The starting design is a nanobody of 122 residues, modelled against ThiS, a thiamine biosynthesis protein from Alphaproteobacteria.

Target: MFKKICIVNGNEFQINQTEFHLEDLVDKFMEDKNIKVAVAVNNKLVVKSEWKKKKIFNGDIIEIVQPFFGG

Starting binder: QVQLVESGGGVVQAGGSLRLSCAASGSIDSIKAMAWYRQAPGNVRRLVAAISTSDGRTNYEDSVRGRFTISRDNAENTVSLQMNSLKPEDTAIYYCNVQTGSSSTGVAYLSWGQGTQVTVSS

Backbone model:
């Protein structure tokens, strides 16, 4: 059984699922889902409309941060 | 790829001032916005201030508004954060961050500096 780990804001996060998408990760990480965030995977920004379909792989580096300008 | 180097951190008494600088190098023509974030011990990294390279629009976190000023030097691709009336709660590692993008592809990237420590003693 392969151990899958991604890095979220500098911390290791273990992935136990066969398919794990960015939306799932953001949902687990966010305390308040009404707060807007900018999300990057391996330094590339991923727009919210793509979070559900963006697969997360072993070794991916995810940054979940406040956006530069509010909405 | 853009490289970022922060400077200006240090230890200061409450009520004092510091000026942080972040110099960008590399593929600097692609920079669309520059920002400062900070991370206090045990907390997440939070936005402090941002500035757009196209129109100079700024954004500040509420807790620093009126005390901190973000500014950019176009000629040197340097972003600065003037921090006045510092409080112990401003103690954190301050990170420079830039958003880059290609106008032809619309793809955007983030690049981070290594961070500079700011410590405000009472």
């Amino acid at each position: 059984m392969f151990k899958k780990i991604c890095i979220v804001n500098g911390n290791e996060f273990q992935i136990n699922q066969t398919e794990f998408h960015l939306e799932d990760l953001v949902d687990k990480f966010m305390e308040d889902k009404n707060i807007k965030v900018a999300v990057a995977v391996n330094n590339k920004l991923v727009v919210k409309s793509e979070w559900k379909k963006k697969k997360i792989f072993n070794g991916d580096i995810i940054e979940i941060v406040q956006p530069f300008f509010g909405g | 790829q853009v490289q970022l180097v922060e400077s200006g951190g240090g230890v200061v008494q409450a009520g004092g001032s510091l000026r942080l600088s972040c110099a960008a190098s590399g593929s600097i023509d692609s920079i669309k916005a520059m920002a400062w974030y900070r991370q206090a011990p045990g907390n997440v990294r939070r936005l402090v201030a941002a500035i757009s390279t196209s129109d100079g629009r700024t954004n500040y976190e509420d807790s620093v508004r009126g005390r901190f000023t973000i500014s950019r030097d176009n000629a040197e691709n340097t972003v600065s954060l003037q921090m006045n009336s510092l409080k112990p709660e401003d103690t954190a590692i301050y990170y420079c961050n830039v958003q880059t993008g290609s106008s032809s592809t619309g793809v955007a990237y983030l690049s981070w500096g290594q961070g500079t420590q700011v410590t405000v003693s009472s």

Residues are numbered sequentially along each chain, not by an antibody scheme. All structures and outcomes here are computed, with no affinity measurements behind them.

The binder sits over the target's C-terminal tail. Target Phe68 is surrounded by binder Ala33, Ala35, Tyr37, Leu47, Ala50, Asn97, Gln99 and Leu110, while target Phe69 rests against Ala50, Ser52, Arg57 and Asn59 of CDR2. Framework residues Tyr37 and Leu47 hydrogen-bond to target Gln66, and CDR3 residues 107 to 110 run alongside the target's Asn43–Leu45 loop.

Every substitution is in the binder. Each trial is built on and compared with the reference, the best design so far.

## Trial 1

Asn59Trp with Asn97Trp gives a poorer predicted binder. Asn59 in CDR2 hydrogen-bonds to the backbone of target Phe68 and touches Phe69, while Asn97 in CDR3 meets Phe68. The variant cannot be placed reliably. Two indoles may crowd the target's rings, but neither can be blamed individually.

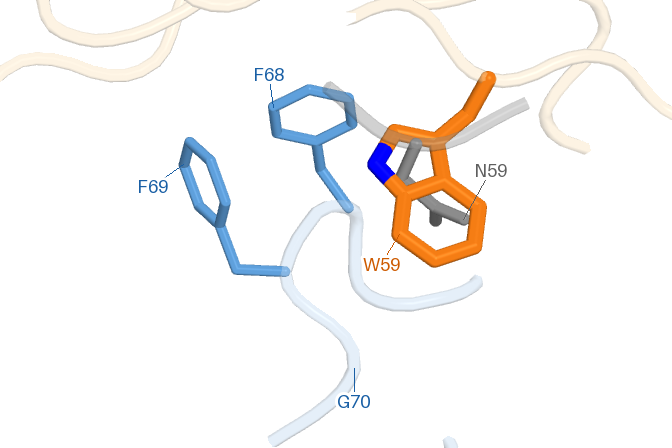
Asn59Trp near target Phe68, Phe69 and Gly70, with the old side chain gray, the new one orange and target residues blue. Dashes in these pictures mark polar contacts in a single prediction; the description keeps to bonds found in a majority of the models.

## Trial 2

Gln99Trp and Tyr109Ile together make a poorer predicted binder. In CDR3, Gln99 touches target Leu45 and Phe68, and Tyr109 lies against Asn43 and Lys44. No dependable pose emerges, so added bulk at 99 and the lost ring at 109 both remain possible causes.

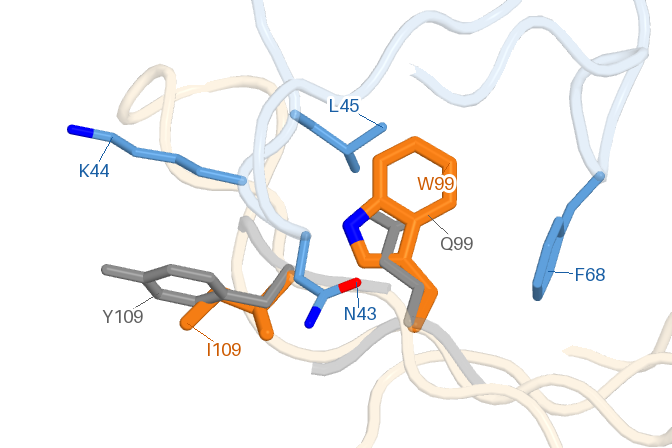
Gln99Trp and Tyr109Ile overlaid on the reference pose, with target Asn43, Lys44, Leu45 and Phe68.

## Trial 3

With Ser52Val, Asn59Thr and Asn97Arg, the design is a poorer predicted binder. The original residues line the site for target Phe68 and Phe69, and the variant's placement is uncertain. Threonine may be too short for Asn59's hydrogen bond, and arginine may be awkward to bury.

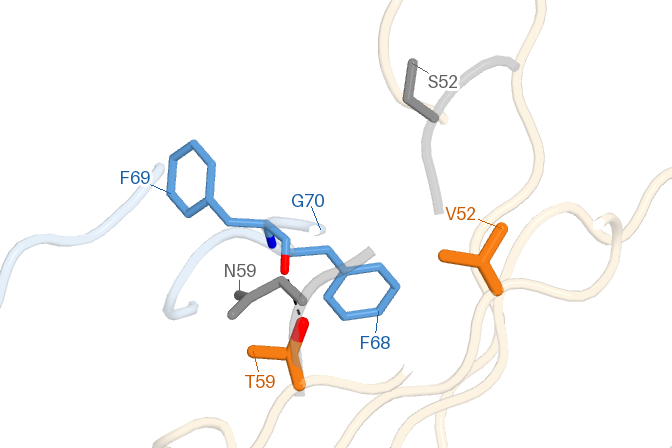
Asn59Thr and Ser52Val beside target Phe68, Phe69 and Gly70.

## Trial 4

Tyr109Asn alone yields a poorer predicted binder. Tyrosine offers a broad face to target Asn43 and Lys44, which the smaller amide probably cannot replace, though the model is too uncertain to show new contacts. The starting design remains the reference.

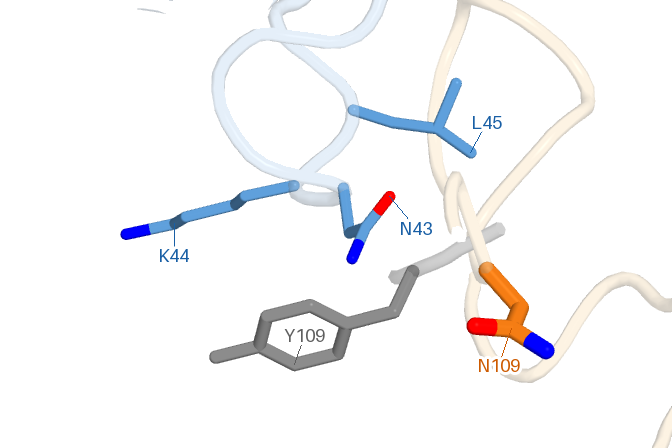
Tyr109Asn overlaid on the reference pose, with target Asn43, Lys44 and Leu45.

## Trial 5

Ala108Glu with Leu110Phe is a better predicted binder, and both are carried forward. Glu108 keeps alanine's contact and backbone hydrogen bond with target Leu45. Phe110 keeps leucine's backbone bond to Asn43 and its contacts with Ala40, Leu45 and Phe68, and also reaches Val65. Nearby, binder Trp112 now touches and hydrogen-bonds to target Glu63.

The ring plausibly fills this hydrophobic patch more fully, and glutamate may suit the lysine-bearing loop, although no salt bridge appears. Their contributions cannot be separated.

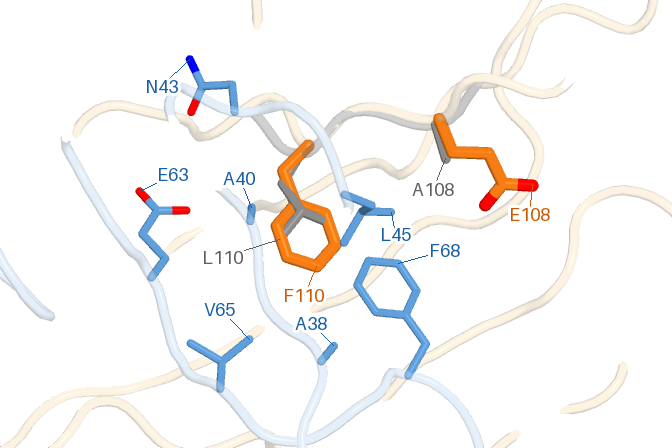
Leu110Phe and Ala108Glu with target residues including Ala40, Asn43, Leu45, Val65 and Phe68.

## Trial 6

Ser52Trp makes a far poorer predicted binder. Serine sits against target Phe69 in the reference, whereas the tryptophan variant finds no convincing pose. The likely reason is that the indole needs space already occupied by the target's ring.

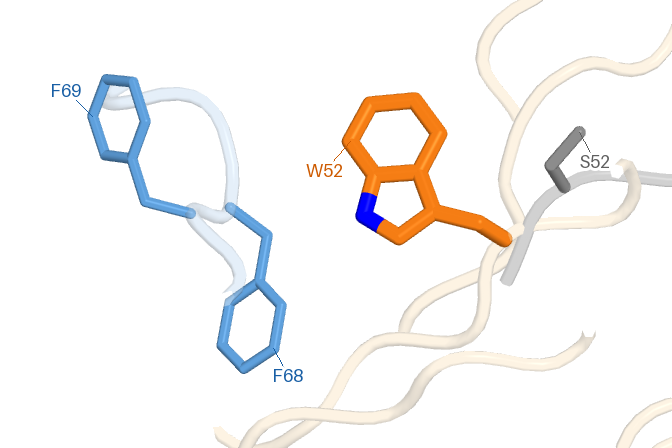
Ser52Trp beside target Phe68 and Phe69.

## Trial 7

Combining Ser52Tyr and Tyr109Asp produces a far poorer predicted binder, with no trustworthy placement. It puts a large ring where serine meets target Phe69 and removes the one lying along Asn43 and Lys44. Either could hurt, and a negative charge near Lys44 does not rescue the pair.

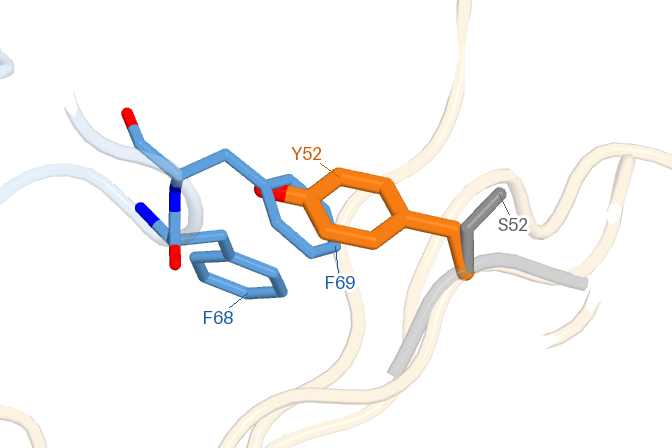
Ser52Tyr overlaid on the reference pose, with target Phe68 and Phe69.

## Trial 8

Ser52Val by itself is a poorer predicted binder. Valine touches target Phe69 just as serine does, so the contacts do not explain the drop. Together with the tryptophan result, it suggests that this position prefers a small side chain, perhaps also a polar one.

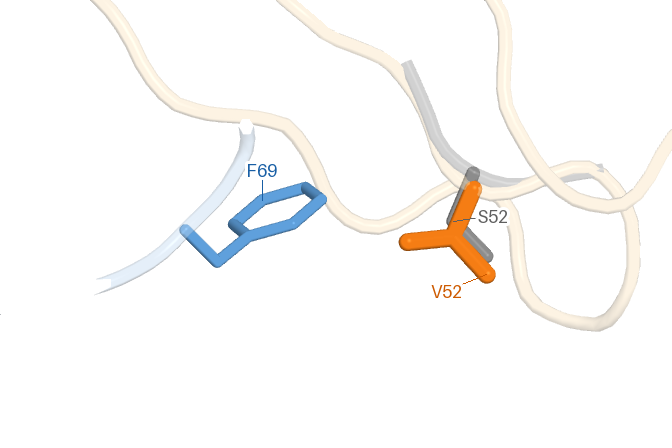
Ser52Val next to target Phe69.

## Trial 9

Tyr109Arg leaves the design a poorer predicted binder. Arginine retains the contacts with target Asn43 and Lys44, and binder Ala33 even gains one with Phe69. Repulsion from Lys44 could contribute, but neutral asparagine also fares worse here, so loss of the ring is the simpler inference.

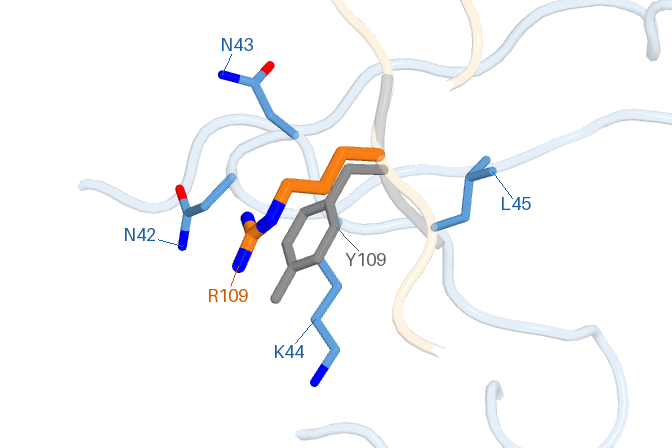
Tyr109Arg with target Asn42, Asn43, Lys44 and Leu45.

## Trial 10

Val98Ile plus Val107Thr, both in CDR3, results in a poorer predicted binder. Val98 only grazes target Phe68, and Ile98 has no consistent contact. Thr107 meets Lys44 as valine does. Elsewhere, binder Tyr109 loses target Asn43, and Phe110 trades Ala40 for Ala38, suggesting a shift in the loop that either substitution could cause.

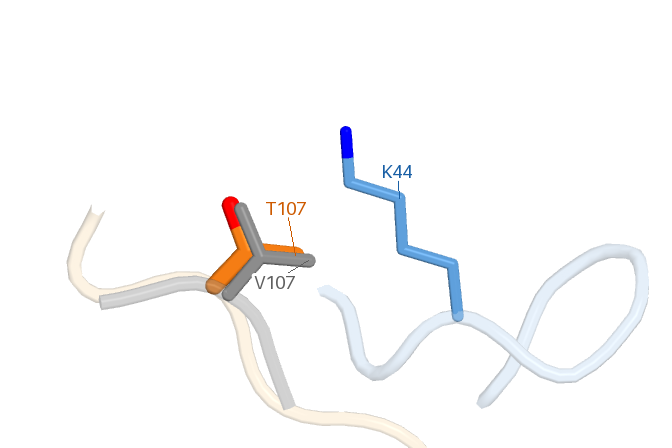
Val107Thr beside target Lys44.

## Trial 11

Met34Val, Ala50Met and Phe110Gln add up to a far poorer predicted binder, whose position is unresolved. Met34 in CDR1 only brushes target Phe68, but Ala50 touches both Phe68 and Phe69, and Phe110 covers the hydrophobic patch. Crowding at 50, a polar amide at 110 and disturbed core packing at 34 are all plausible.

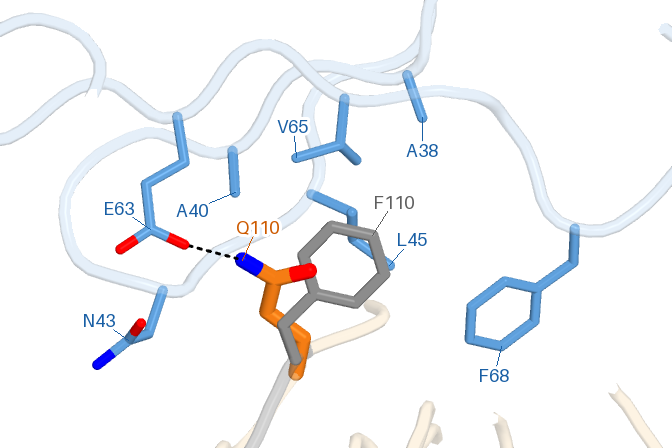
Phe110Gln with target residues including Ala40, Leu45, Val65 and Phe68.

## Trial 12

Gln99Lys gives a better predicted binder and joins the reference. Glutamine touches target Leu45 and Phe68, while lysine touches only Phe68 in this model, so added contacts do not account for the gain. Its flexible carbon chain may lie well against the ring while leaving the charge in solvent.

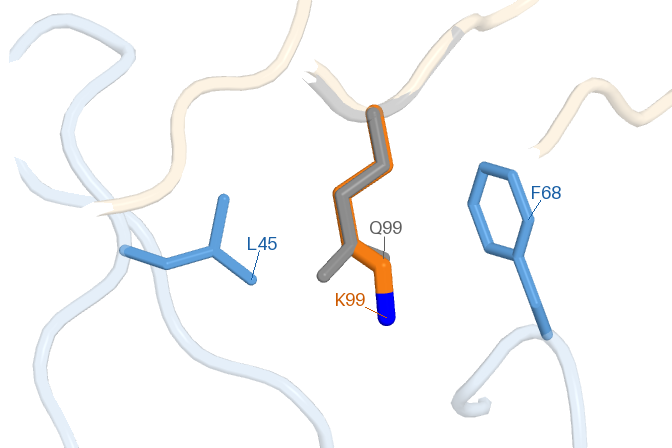
Gln99Lys near target Leu45 and Phe68.

## Trial 13

With Tyr109Gln, the design is a poorer predicted binder. In the current reference, Tyr109 touches only target Lys44, whereas glutamine reaches Asn43 too. Touching more residues is evidently not enough, and a flat ring against the lysine's carbon chain may be worth more.

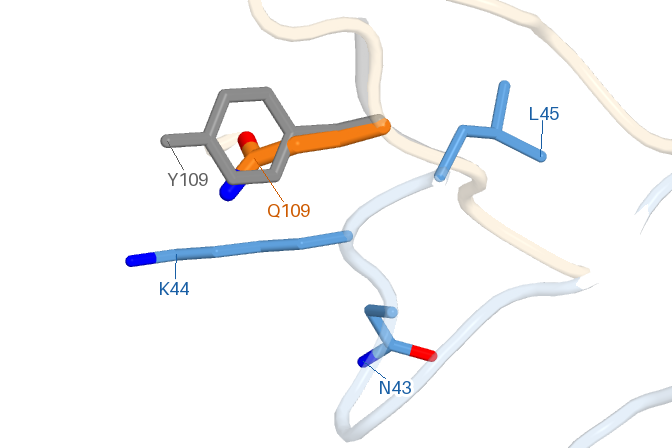
Tyr109Gln with target Asn43, Lys44 and Leu45.

## Trial 14

Ser54Ala is an essentially equivalent predicted binder. Neither side chain at this CDR2 position makes lasting contact with the target, which fits the hydroxyl mattering little. The reference keeps serine.

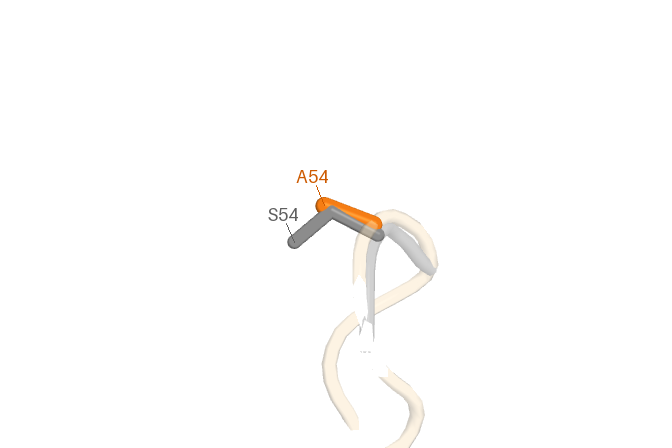
Ser54Ala, with no target residue close enough to draw.

## Trial 15

Gly101Val, Ser103Arg and Val107Asn together make a better predicted binder, and all three are kept. CDR3 positions 101 and 103 have no persistent target contact before or after, and Asn107 meets target Lys44 as valine does. The contacts leave the gain unexplained. Replacing glycine might stiffen the loop, or the amide might suit lysine, but no substitution is isolated.

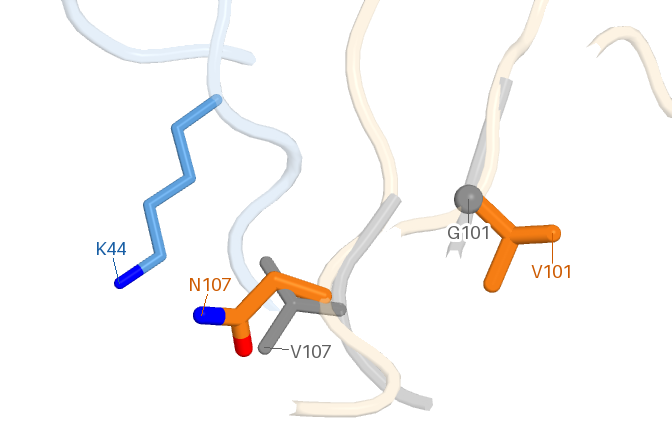
Val107Asn and Gly101Val, with target Lys44.

## Trial 16

Ala35Val with Arg57Ile is a far poorer predicted binder. Val35 in CDR1 still touches target Phe68, but binder Asn97 no longer does. Ile57 in CDR2 scarcely reaches Phe69, which arginine lies against. Valine may nudge Phe68 out of place, and isoleucine may be too short, though their shares are unknown.

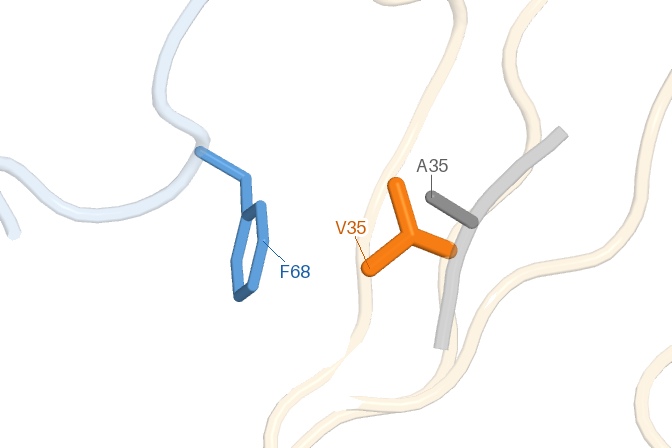
Ala35Val next to target Phe68.

## What this target wants

The best design is that of trial 15, carrying Gln99Lys, Gly101Val, Ser103Arg, Val107Asn, Ala108Glu and Leu110Phe. It is a far better predicted binder than the start, with a moderately confident interface. In its model, Lys99 touches target Leu45 and Tyr109 touches Asn43 again, while Trp112's bond to Glu63 is absent, so those details are tentative.

Final binder: QVQLVESGGGVVQAGGSLRLSCAASGSIDSIKAMAWYRQAPGNVRRLVAAISTSDGRTNYEDSVRGRFTISRDNAENTVSLQMNSLKPEDTAIYYCNVKTVSRSTGNEYFSWGQGTQVTVSS

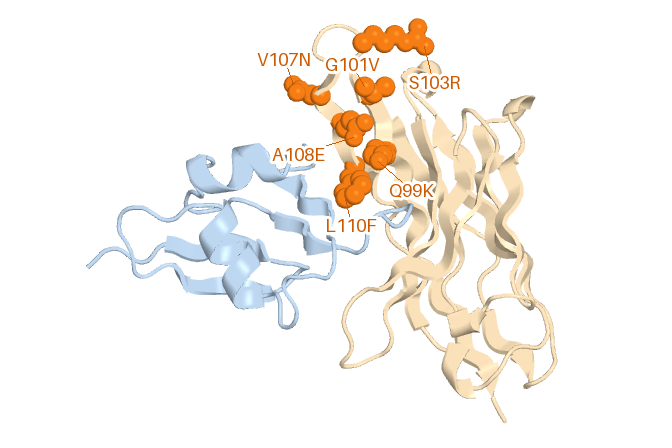
The final complex, with the target pale blue, the binder pale orange and side chains that differ from the start as orange spheres.

The predictions favor leaving room for target Phe68 and Phe69. That means small residues at binder positions 35, 50 and 52, with Asn59 bonding to the target backbone, Asn97 beside Phe68 and long Arg57 against Phe69. Only Ser52 among these is tested alone. Tyr37 and Leu47, never varied, supply the hydrogen bonds to target Gln66.

In CDR3, the predictions favor lysine at 99, tyrosine at 109 against target Lys44, and a large hydrophobic residue at 110 over Ala40, Leu45, Val65 and Phe68, with the backbone bonds from 108 and 110 intact. Phe110 and Glu108 are supported only as a pair, and Val101, Arg103 and Asn107 only as a group. The changes to avoid are extra bulk in the site that holds the target's two phenylalanines and replacement of Tyr109 with an amide or charged side chain.